# Side-chain swaps in a nanobody against a bacterial peptidase M48 domain-containing protein

Target, a bacterial peptidase M48 domain-containing protein: MKFDHVFEYVEIESEYLKNILNDTLERISRYIDLEKLNLGPIKEMPTFSGEVAEVTENGWIVINSKQLQELEHHVAMAIIAHEIAHSYLEHYLDMMSDDGGLQNEKEADDQARKWGFDVDYFREVLGPPHSTEKLNNP

Starting nanobody, numbered sequentially along the chain: QVQLVESGGGLVQSGDSLRLSCTASGRTSTLLIMGWYRQAPGKRRELVADIFKSGRARYADSVKGRFTISRDNTKDTVYLQMNSLKPEDTAVYYCNAQLVEDVGAYWGKGTQVTVSS

Computed backbone of the complex, before any changes:
């Protein structure tokens, strides 16, 4: 993957996910210096929440590429940008929110819009944001 | 199959310093993240600081500038230097470790930190 260095750890096997991550990060690079971007670890696996993608309370970016690839390309890019925005804004550090994380979701949406992604259409496809679980104890 | 052993908790006064340590043992070859969470009575467990194998650290806003996390990868040990302690830092502090193959986490038993005013 072209931008592996922006993540602390990369576990991605599908060429689809590698390609859409490259496209998404290429667009983000128009607005910020990727060399200064310090994202957490990223892993291709089913999410704990059942969503297509998520950032866990431990700062992992988790992407279900099988579900993601069923979406239109520009929708999939917007979803990834939203998750990257969570990591960029360090939202995993503020899990004490009384609103269940809804402000963080709005901030991530706003950041993805600033990067030029079609967040409004992605919300038409997936629906409104959900509150995040504070603890992920299996 | 990782075990975490914490040390360094105690009772101190406001303004004091305290150093916590936590050593991981067992199958640690893929140990990616070590860190500290805390839980005060009646509150949710919250992240205090964590540190990646790379040495990159992350801090809760409430402790930035006062706490420093560090890691010795040769000993699989994480340290939390807590300076300028305040009564609101009173909590049970839990060591946390995360392996690359297990996004779920391993937890220590916790060590009590009590800061009197």
């Amino acid at each position: 993957m072209k931008f592996d260095h922006v993540f602390e750890y990369v576990e991605i096997e599908s060429e689809y996910l590698k390609n859409i991550l490259n496209d998404t990060l290429e667009r983000i690079s128009r607005y910020i210096d990727l060399e200064k971007l310090n994202l957490g670890p990223i892993k291709e696996m089913p999410t704990f929440s059942g969503e297509v993608a998520e950032v866990t309370e431990n700062g992992w970016i988790v992407i279900n590429s099988k579900q993601l690839q069923e979406l239109e390309h520009h929708v999939a890019m917007a979803i990834i940008a939203h998750e990257i925005a969570h990591s960029y804004l360090e939202h995993y550090l503020d899990m004490m929110s009384d609103d269940g994380g809804l402000q963080n979701e709005k901030e991530a949406d706003d950041q993805a819009r600033k990067w030029g992604f079609d967040v409004d259409y992605f919300r038409e496809v997936l629906g409104p944001p959900h509150s995040t679980e504070k603890l992920n104890n299996p | 199959q990782v075990q975490l052993v914490e040390s360094g908790g105690g009772l101190v006064q406001s303004g004091d310093s305290l150093r916590l340590s936590c050593t991981a043992s067992g199958r640690t070859s893929t140990l990616l993240i070590m860190g500290w969470y805390r839980q005060a009575p009646g509150k949710r467990r919250e992240l205090v600081a964590d540190i990646f194998k790379s040495g990159r650290a992350r801090y809760a806003d409430s402790v930035k500038g006062r706490f420093t996390i560090s890691r010795d990868n040769t000993k699989d040990t994480v340290y939390l230097q807590m300076n300028s302690l305040k009564p609101e830092d009173t909590a049970v502090y839990y060591c946390n470790a995360q392996l690359v193959e297990d996004v779920g986490a391993y937890w220590g038993k916790g060590t009590q930190v009590t800061v009197s005013s």

All structures and outcomes here were computed, and none was confirmed by experiment.

## I33F, F52N and Y59T

Swapping I33F in CDR1 with F52N and Y59T in CDR2 was disfavored by the calculation. Neither this candidate nor the start could be placed reliably on the target, so contacts offered no explanation. The start remained the reference.

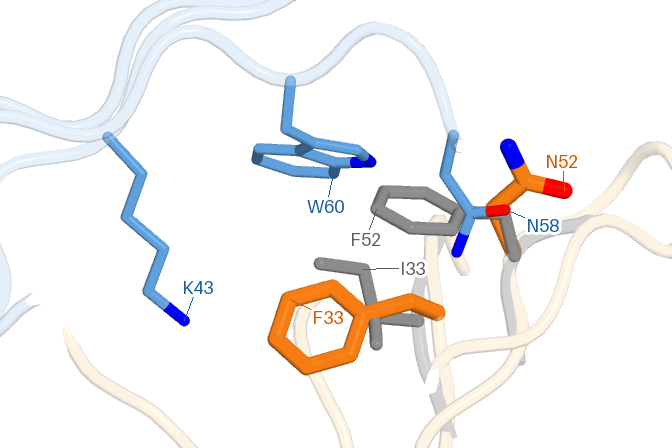
F52N and I33F, with the old binder laid onto the new pose, old side chains in gray, new ones in orange, and target Lys43, Asn58 and Trp60 in blue. Throughout, dashed lines are the polar contacts of just the one model drawn; some don't hold up in repeat predictions, and the text doesn't count them.

## Q98T and V100T

The CDR3 swaps Q98T and V100T brought a large predicted gain and became the reference. A credible pose emerged: Thr98 lay against target Asn58 and hydrogen-bonded to Trp60, while Thr100 rested on target Tyr9 and made a backbone hydrogen bond to Lys43. Small, partly polar side chains plausibly suited this mixed aromatic and polar surface.

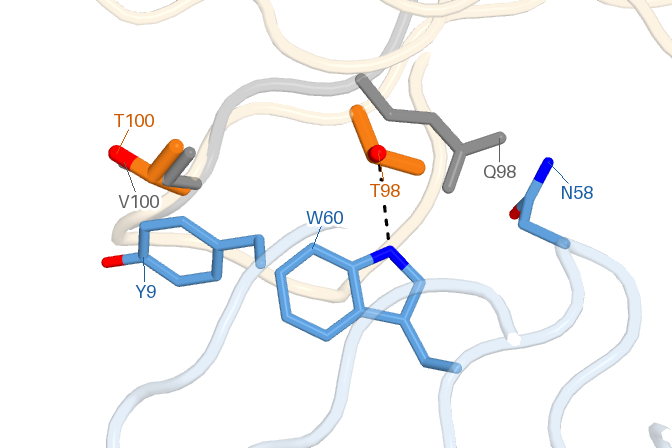
V100T and Q98T with target Tyr9, Asn58 and Trp60.

## L32I and D50E

With L32I in CDR1 and D50E in CDR2, the candidate ranked higher, and both were carried forward. Ile32 kept leucine's contacts with target Tyr9, Pro41 and Trp60 and added Glu8. Glu50 reached target Tyr92 where aspartate had found no stable partner, probably through its extra methylene. Either swap could have supplied the gain.

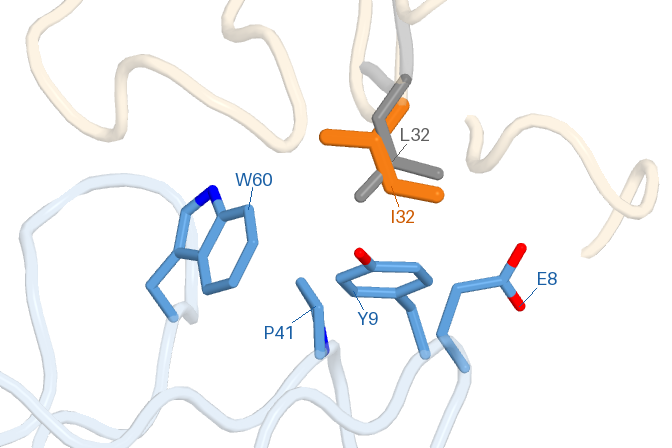
L32I with target Glu8, Tyr9, Pro41 and Trp60.

## T98N and G104E

Pairing T98N with G104E in CDR3 was predicted to be harmful, and the reference stood. Glu104 settled against target Phe48, which glycine had only grazed. Asn98, however, kept only target Asn58, giving up the contact and hydrogen bond with Trp60. Binder Ile32 also lost Pro41 and Trp60, suggesting a looser fit around the tryptophan.

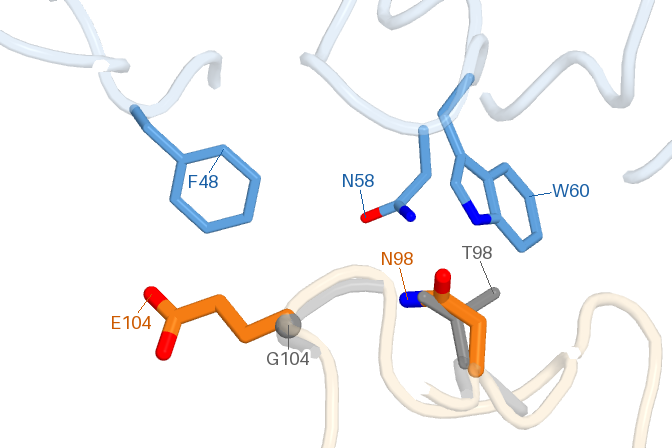
T98N and G104E with target Phe48, Asn58 and Trp60.

## K53V and T98N

K53V in CDR2, combined with T98N, ranked lower and was dropped. Val53 lost lysine's faint touch on target Glu8, and binder Ile32 and Ser54 lost Glu8 too. Here Asn98 hydrogen-bonded to both target Asn58 and Trp60, so a missing bond to the tryptophan could not explain both asparagine results.

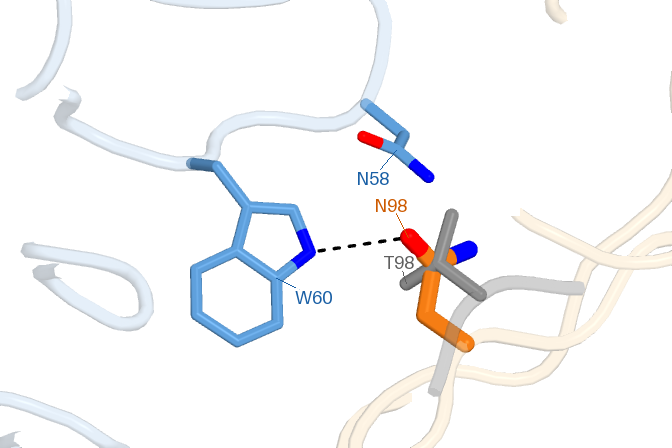
T98N with target Asn58 and Trp60.

## R58A, T98N and D102R

The calculation strongly disfavored R58A in CDR2 with T98N and D102R in CDR3, and none was kept. No dependable pose remained. In the reference, binder Arg58 had hydrogen-bonded to target Tyr92 and the Asn38 backbone, while Asp102 had no regular partner. Asn98 had retained a pose before, so it probably was not the sole cause.

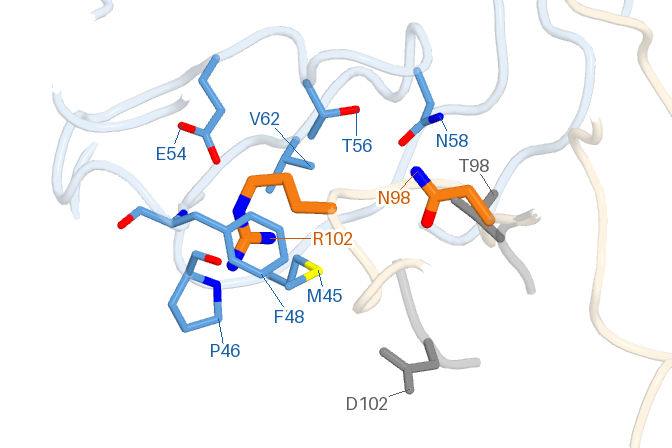
D102R and T98N, laid onto the earlier design's pose, with target Met45, Pro46, Phe48, Glu54, Thr56, Asn58 and Val62.

## I32L, E50D and T98E

Reverting through I32L and E50D while adding T98E produced a large predicted loss, leaving the reference in place. The placement became uncertain. This sequence differed from the well-placed Q98T and V100T candidate only at position 98, which implicated glutamate. A longer, charged side chain probably fitted poorly against target Asn58 and Trp60.

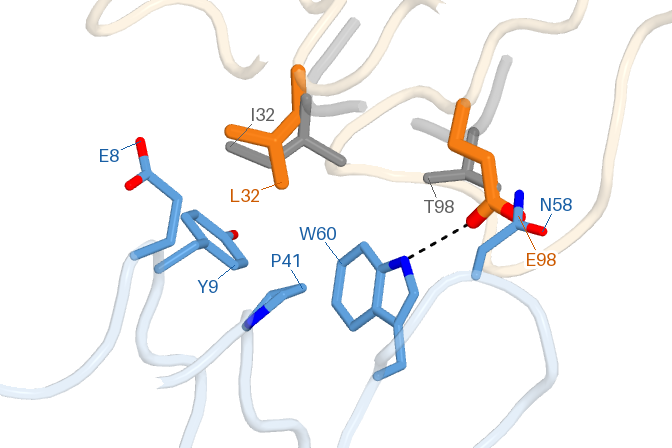
I32L and T98E with target Glu8, Tyr9, Pro41, Asn58 and Trp60.

## E50D and T100V

The reversions E50D and T100V ranked far lower and were discarded. The nanobody again lacked a reliable position. Asp50 had supported a pose earlier, making Val100 the likelier cause. Valine matches threonine's shape but lacks its hydroxyl, although Thr100's contacts with target Tyr9 and Lys43 did not show why that would matter.

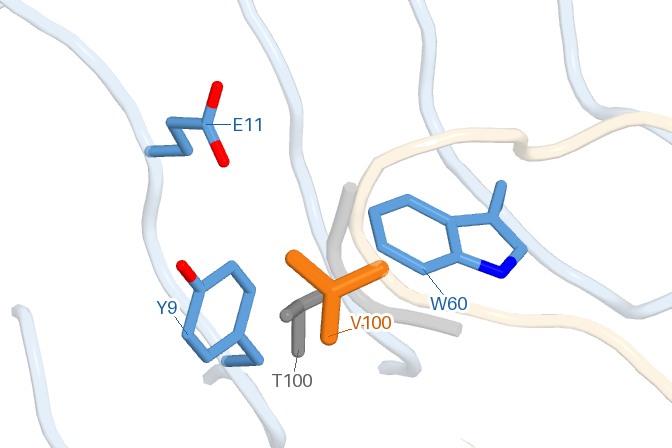
T100V with target Tyr9, Glu11 and Trp60.

## R58A, G104E and A105G

R58A in CDR2 with G104E and A105G in CDR3 was favored by the calculation and became the reference. Ala58 gave up arginine's hydrogen bonds and only brushed target Glu90, Tyr92 and Leu93. Glu104 lay against target Phe48, and Gly105 lost alanine's marginal touch on Asn58.

Elsewhere, binder Arg56 gained a salt bridge to target Glu90, and framework Arg44 and Glu46 reached target Glu133 and Met96, respectively, although some contacts with Glu8 and Gly40 disappeared. Removing the bulky Arg58 may have let the nanobody settle differently, but no swap was isolated.

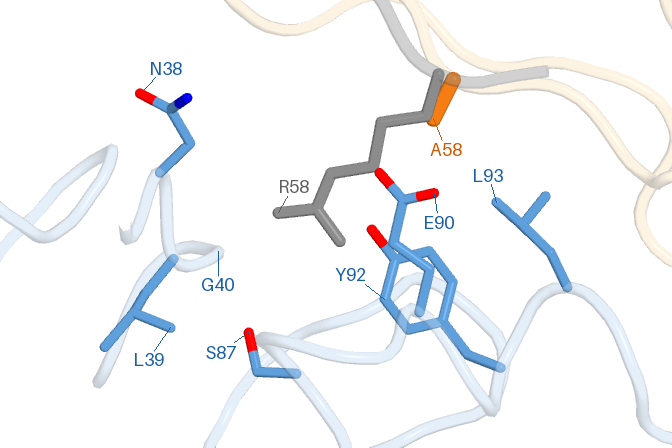
R58A with target Asn38, Leu39, Gly40, Ser87, Glu90, Tyr92 and Leu93.

## E50Y and V103F

E50Y in CDR2 and V103F in CDR3 were predicted to be very harmful and were not retained. No trustworthy pose survived. Glu50 had hydrogen-bonded to target Tyr92, and Val103 had nestled among target Met45, Phe48 and Trp60. Either aromatic ring could have crowded its site.

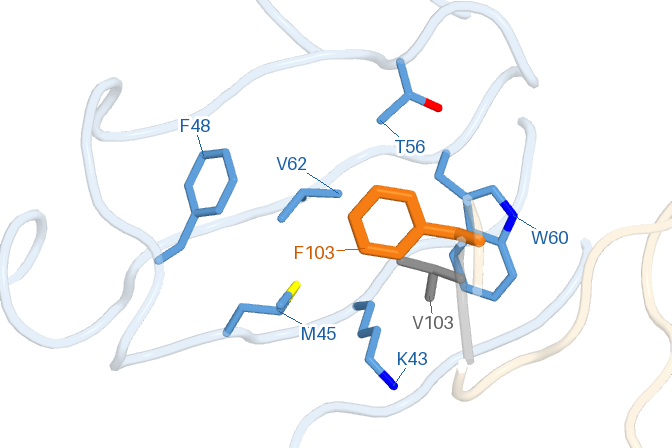
V103F with target Lys43, Met45, Phe48, Thr56, Trp60 and Val62.

## I33Q, S54N and R56H

A large predicted loss followed I33Q in CDR1 with S54N and R56H in CDR2, so the reference held. The pose became unreliable. Ile33 had rested on target Pro41 and Asn58, Ser54 had hydrogen-bonded to Glu8, and Arg56 had formed salt bridges with Glu8 and Glu90. Histidine, shorter and mostly neutral, was unlikely to bridge both acids, though all three swaps may have contributed.

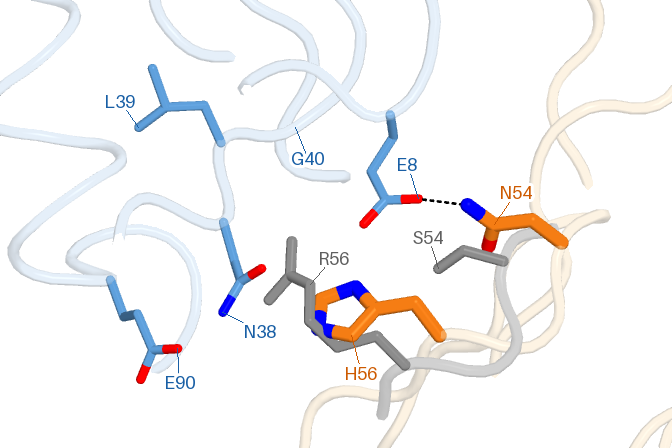
R56H and S54N with target Glu8, Asn38, Leu39, Gly40 and Glu90.

## N96H and T98I

The CDR3 pair N96H and T98I ranked far below the reference and was set aside. This candidate could not be positioned with confidence. Asn96 had hydrogen-bonded to target Asn58, and Thr98 to Trp60. Isoleucine cannot make that side-chain bond, and histidine may have been too bulky beside Asn58.

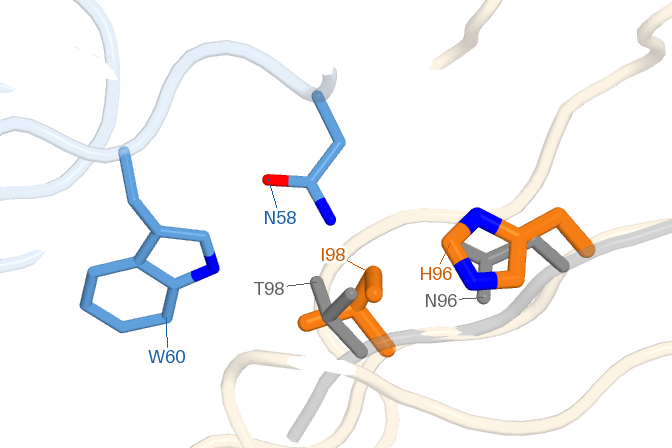
T98I and N96H with target Asn58 and Trp60.

## E101V and V103A

E101V with V103A, both in CDR3, was strongly disfavored and went no further. Position 101 only skimmed target Lys43 with either residue. Ala103 kept target Phe48 and gained a backbone hydrogen bond to Asn58, but lost Met45 and Trp60, probably underfilling the hydrophobic patch. Framework Tyr37 also lost its hydrogen bonds to target Glu57 and Asn58.

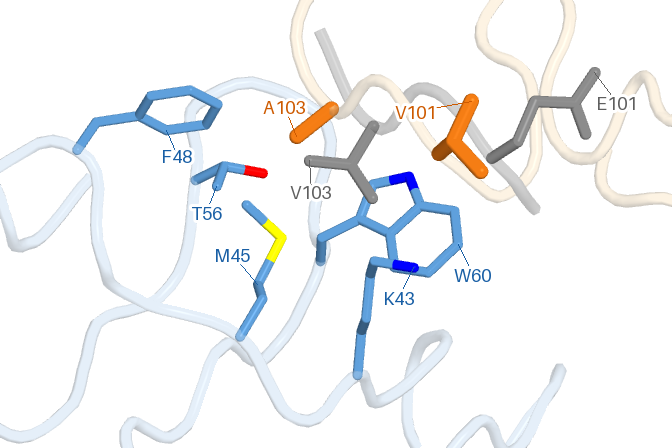
V103A and E101V with target Lys43, Met45, Phe48, Thr56 and Trp60.

## R56T and L99F

Combining R56T in CDR2 with L99F in CDR3 gave a large predicted loss, and the reference was unchanged. Thr56 still hydrogen-bonded to target Asn38 but forfeited the salt bridges to Glu8 and Glu90. The Arg44 and Glu46 framework contacts with target Glu133 and Met96 also went. Phe99, like leucine, hardly met target Trp60, so the lost charge seemed the likelier cause.

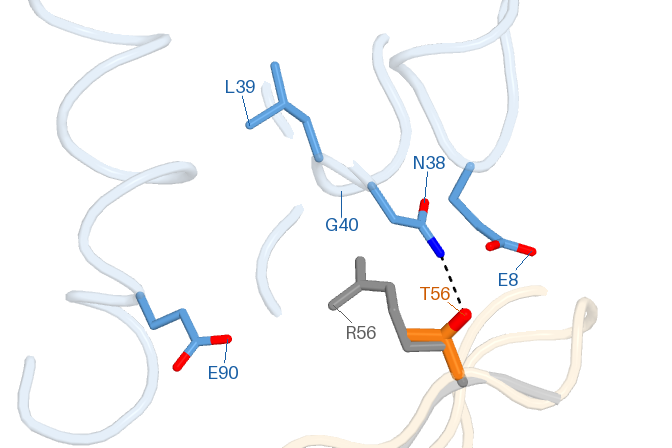
R56T with target Glu8, Asn38, Leu39, Gly40 and Glu90.

## E50N, F52R and V103F

E50N and F52R in CDR2, together with V103F in CDR3, ranked much lower and were rejected. Asn50 lost the hydrogen bond to target Tyr92, and Arg52 traded contact with Pro41 for hydrogen bonds to the Asn38 and Leu39 backbone. Phe103 kept valine's partners and added target Thr56 and Val62, yet binder Ile33, Arg44 and Glu46 lost contacts. Since Phe103 allowed a pose here, Tyr50 may have caused the earlier loss of one.

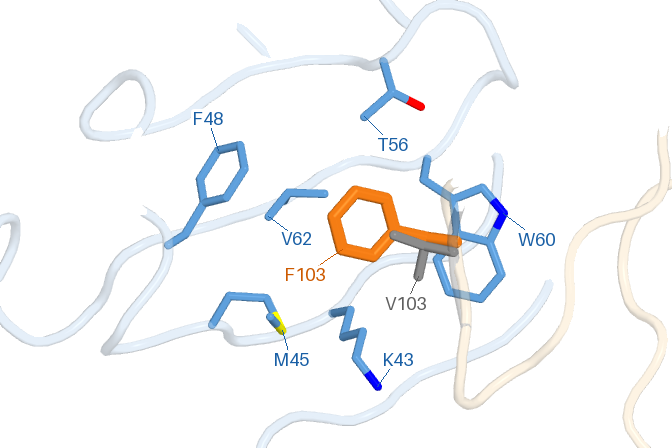
V103F with target Lys43, Met45, Phe48, Thr56, Trp60 and Val62.

## The resulting design and what the predictions favored

The best design carried L32I, D50E, R58A, Q98T, V100T, G104E and A105G. It ranked far above the start, with a confidently predicted interface.

Final nanobody: QVQLVESGGGLVQSGDSLRLSCTASGRTSTLIIMGWYRQAPGKRRELVAEIFKSGRAAYADSVKGRFTISRDNTKDTVYLQMNSLKPEDTAVYYCNATLTEDVEGYWGKGTQVTVSS

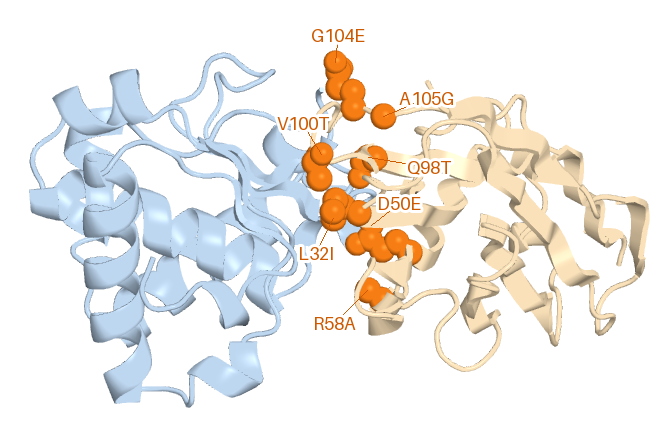
The whole final complex, with the target pale blue, the binder pale orange and side chains that differ from the start as orange spheres.

The predictions favored small, partly polar binder residues around target Tyr9, Asn58 and Trp60: Thr98 and Thr100, supported by Asn96. Beside them, they favored branched hydrophobes, with Ile32 and Ile33 over target Pro41 and Val103 against Met45, Phe48 and Trp60. In CDR2, the preferred pattern was Glu50 reaching target Tyr92, Phe52 on Pro41, and the long, positive Arg56 between Glu8 and Glu90. Ala58, Glu104 and Gly105 were favored as a set. Framework Tyr37, Arg44, Arg45, Glu46 and Leu47 also contacted the target but were never varied.

Most swaps came in groups, so single-position preferences remained inferences. On that basis, the predictions argued against asparagine, glutamate or isoleucine at binder position 98, valine at 100, losing the charge at 56, replacing Glu50, and either shrinking or enlarging Val103.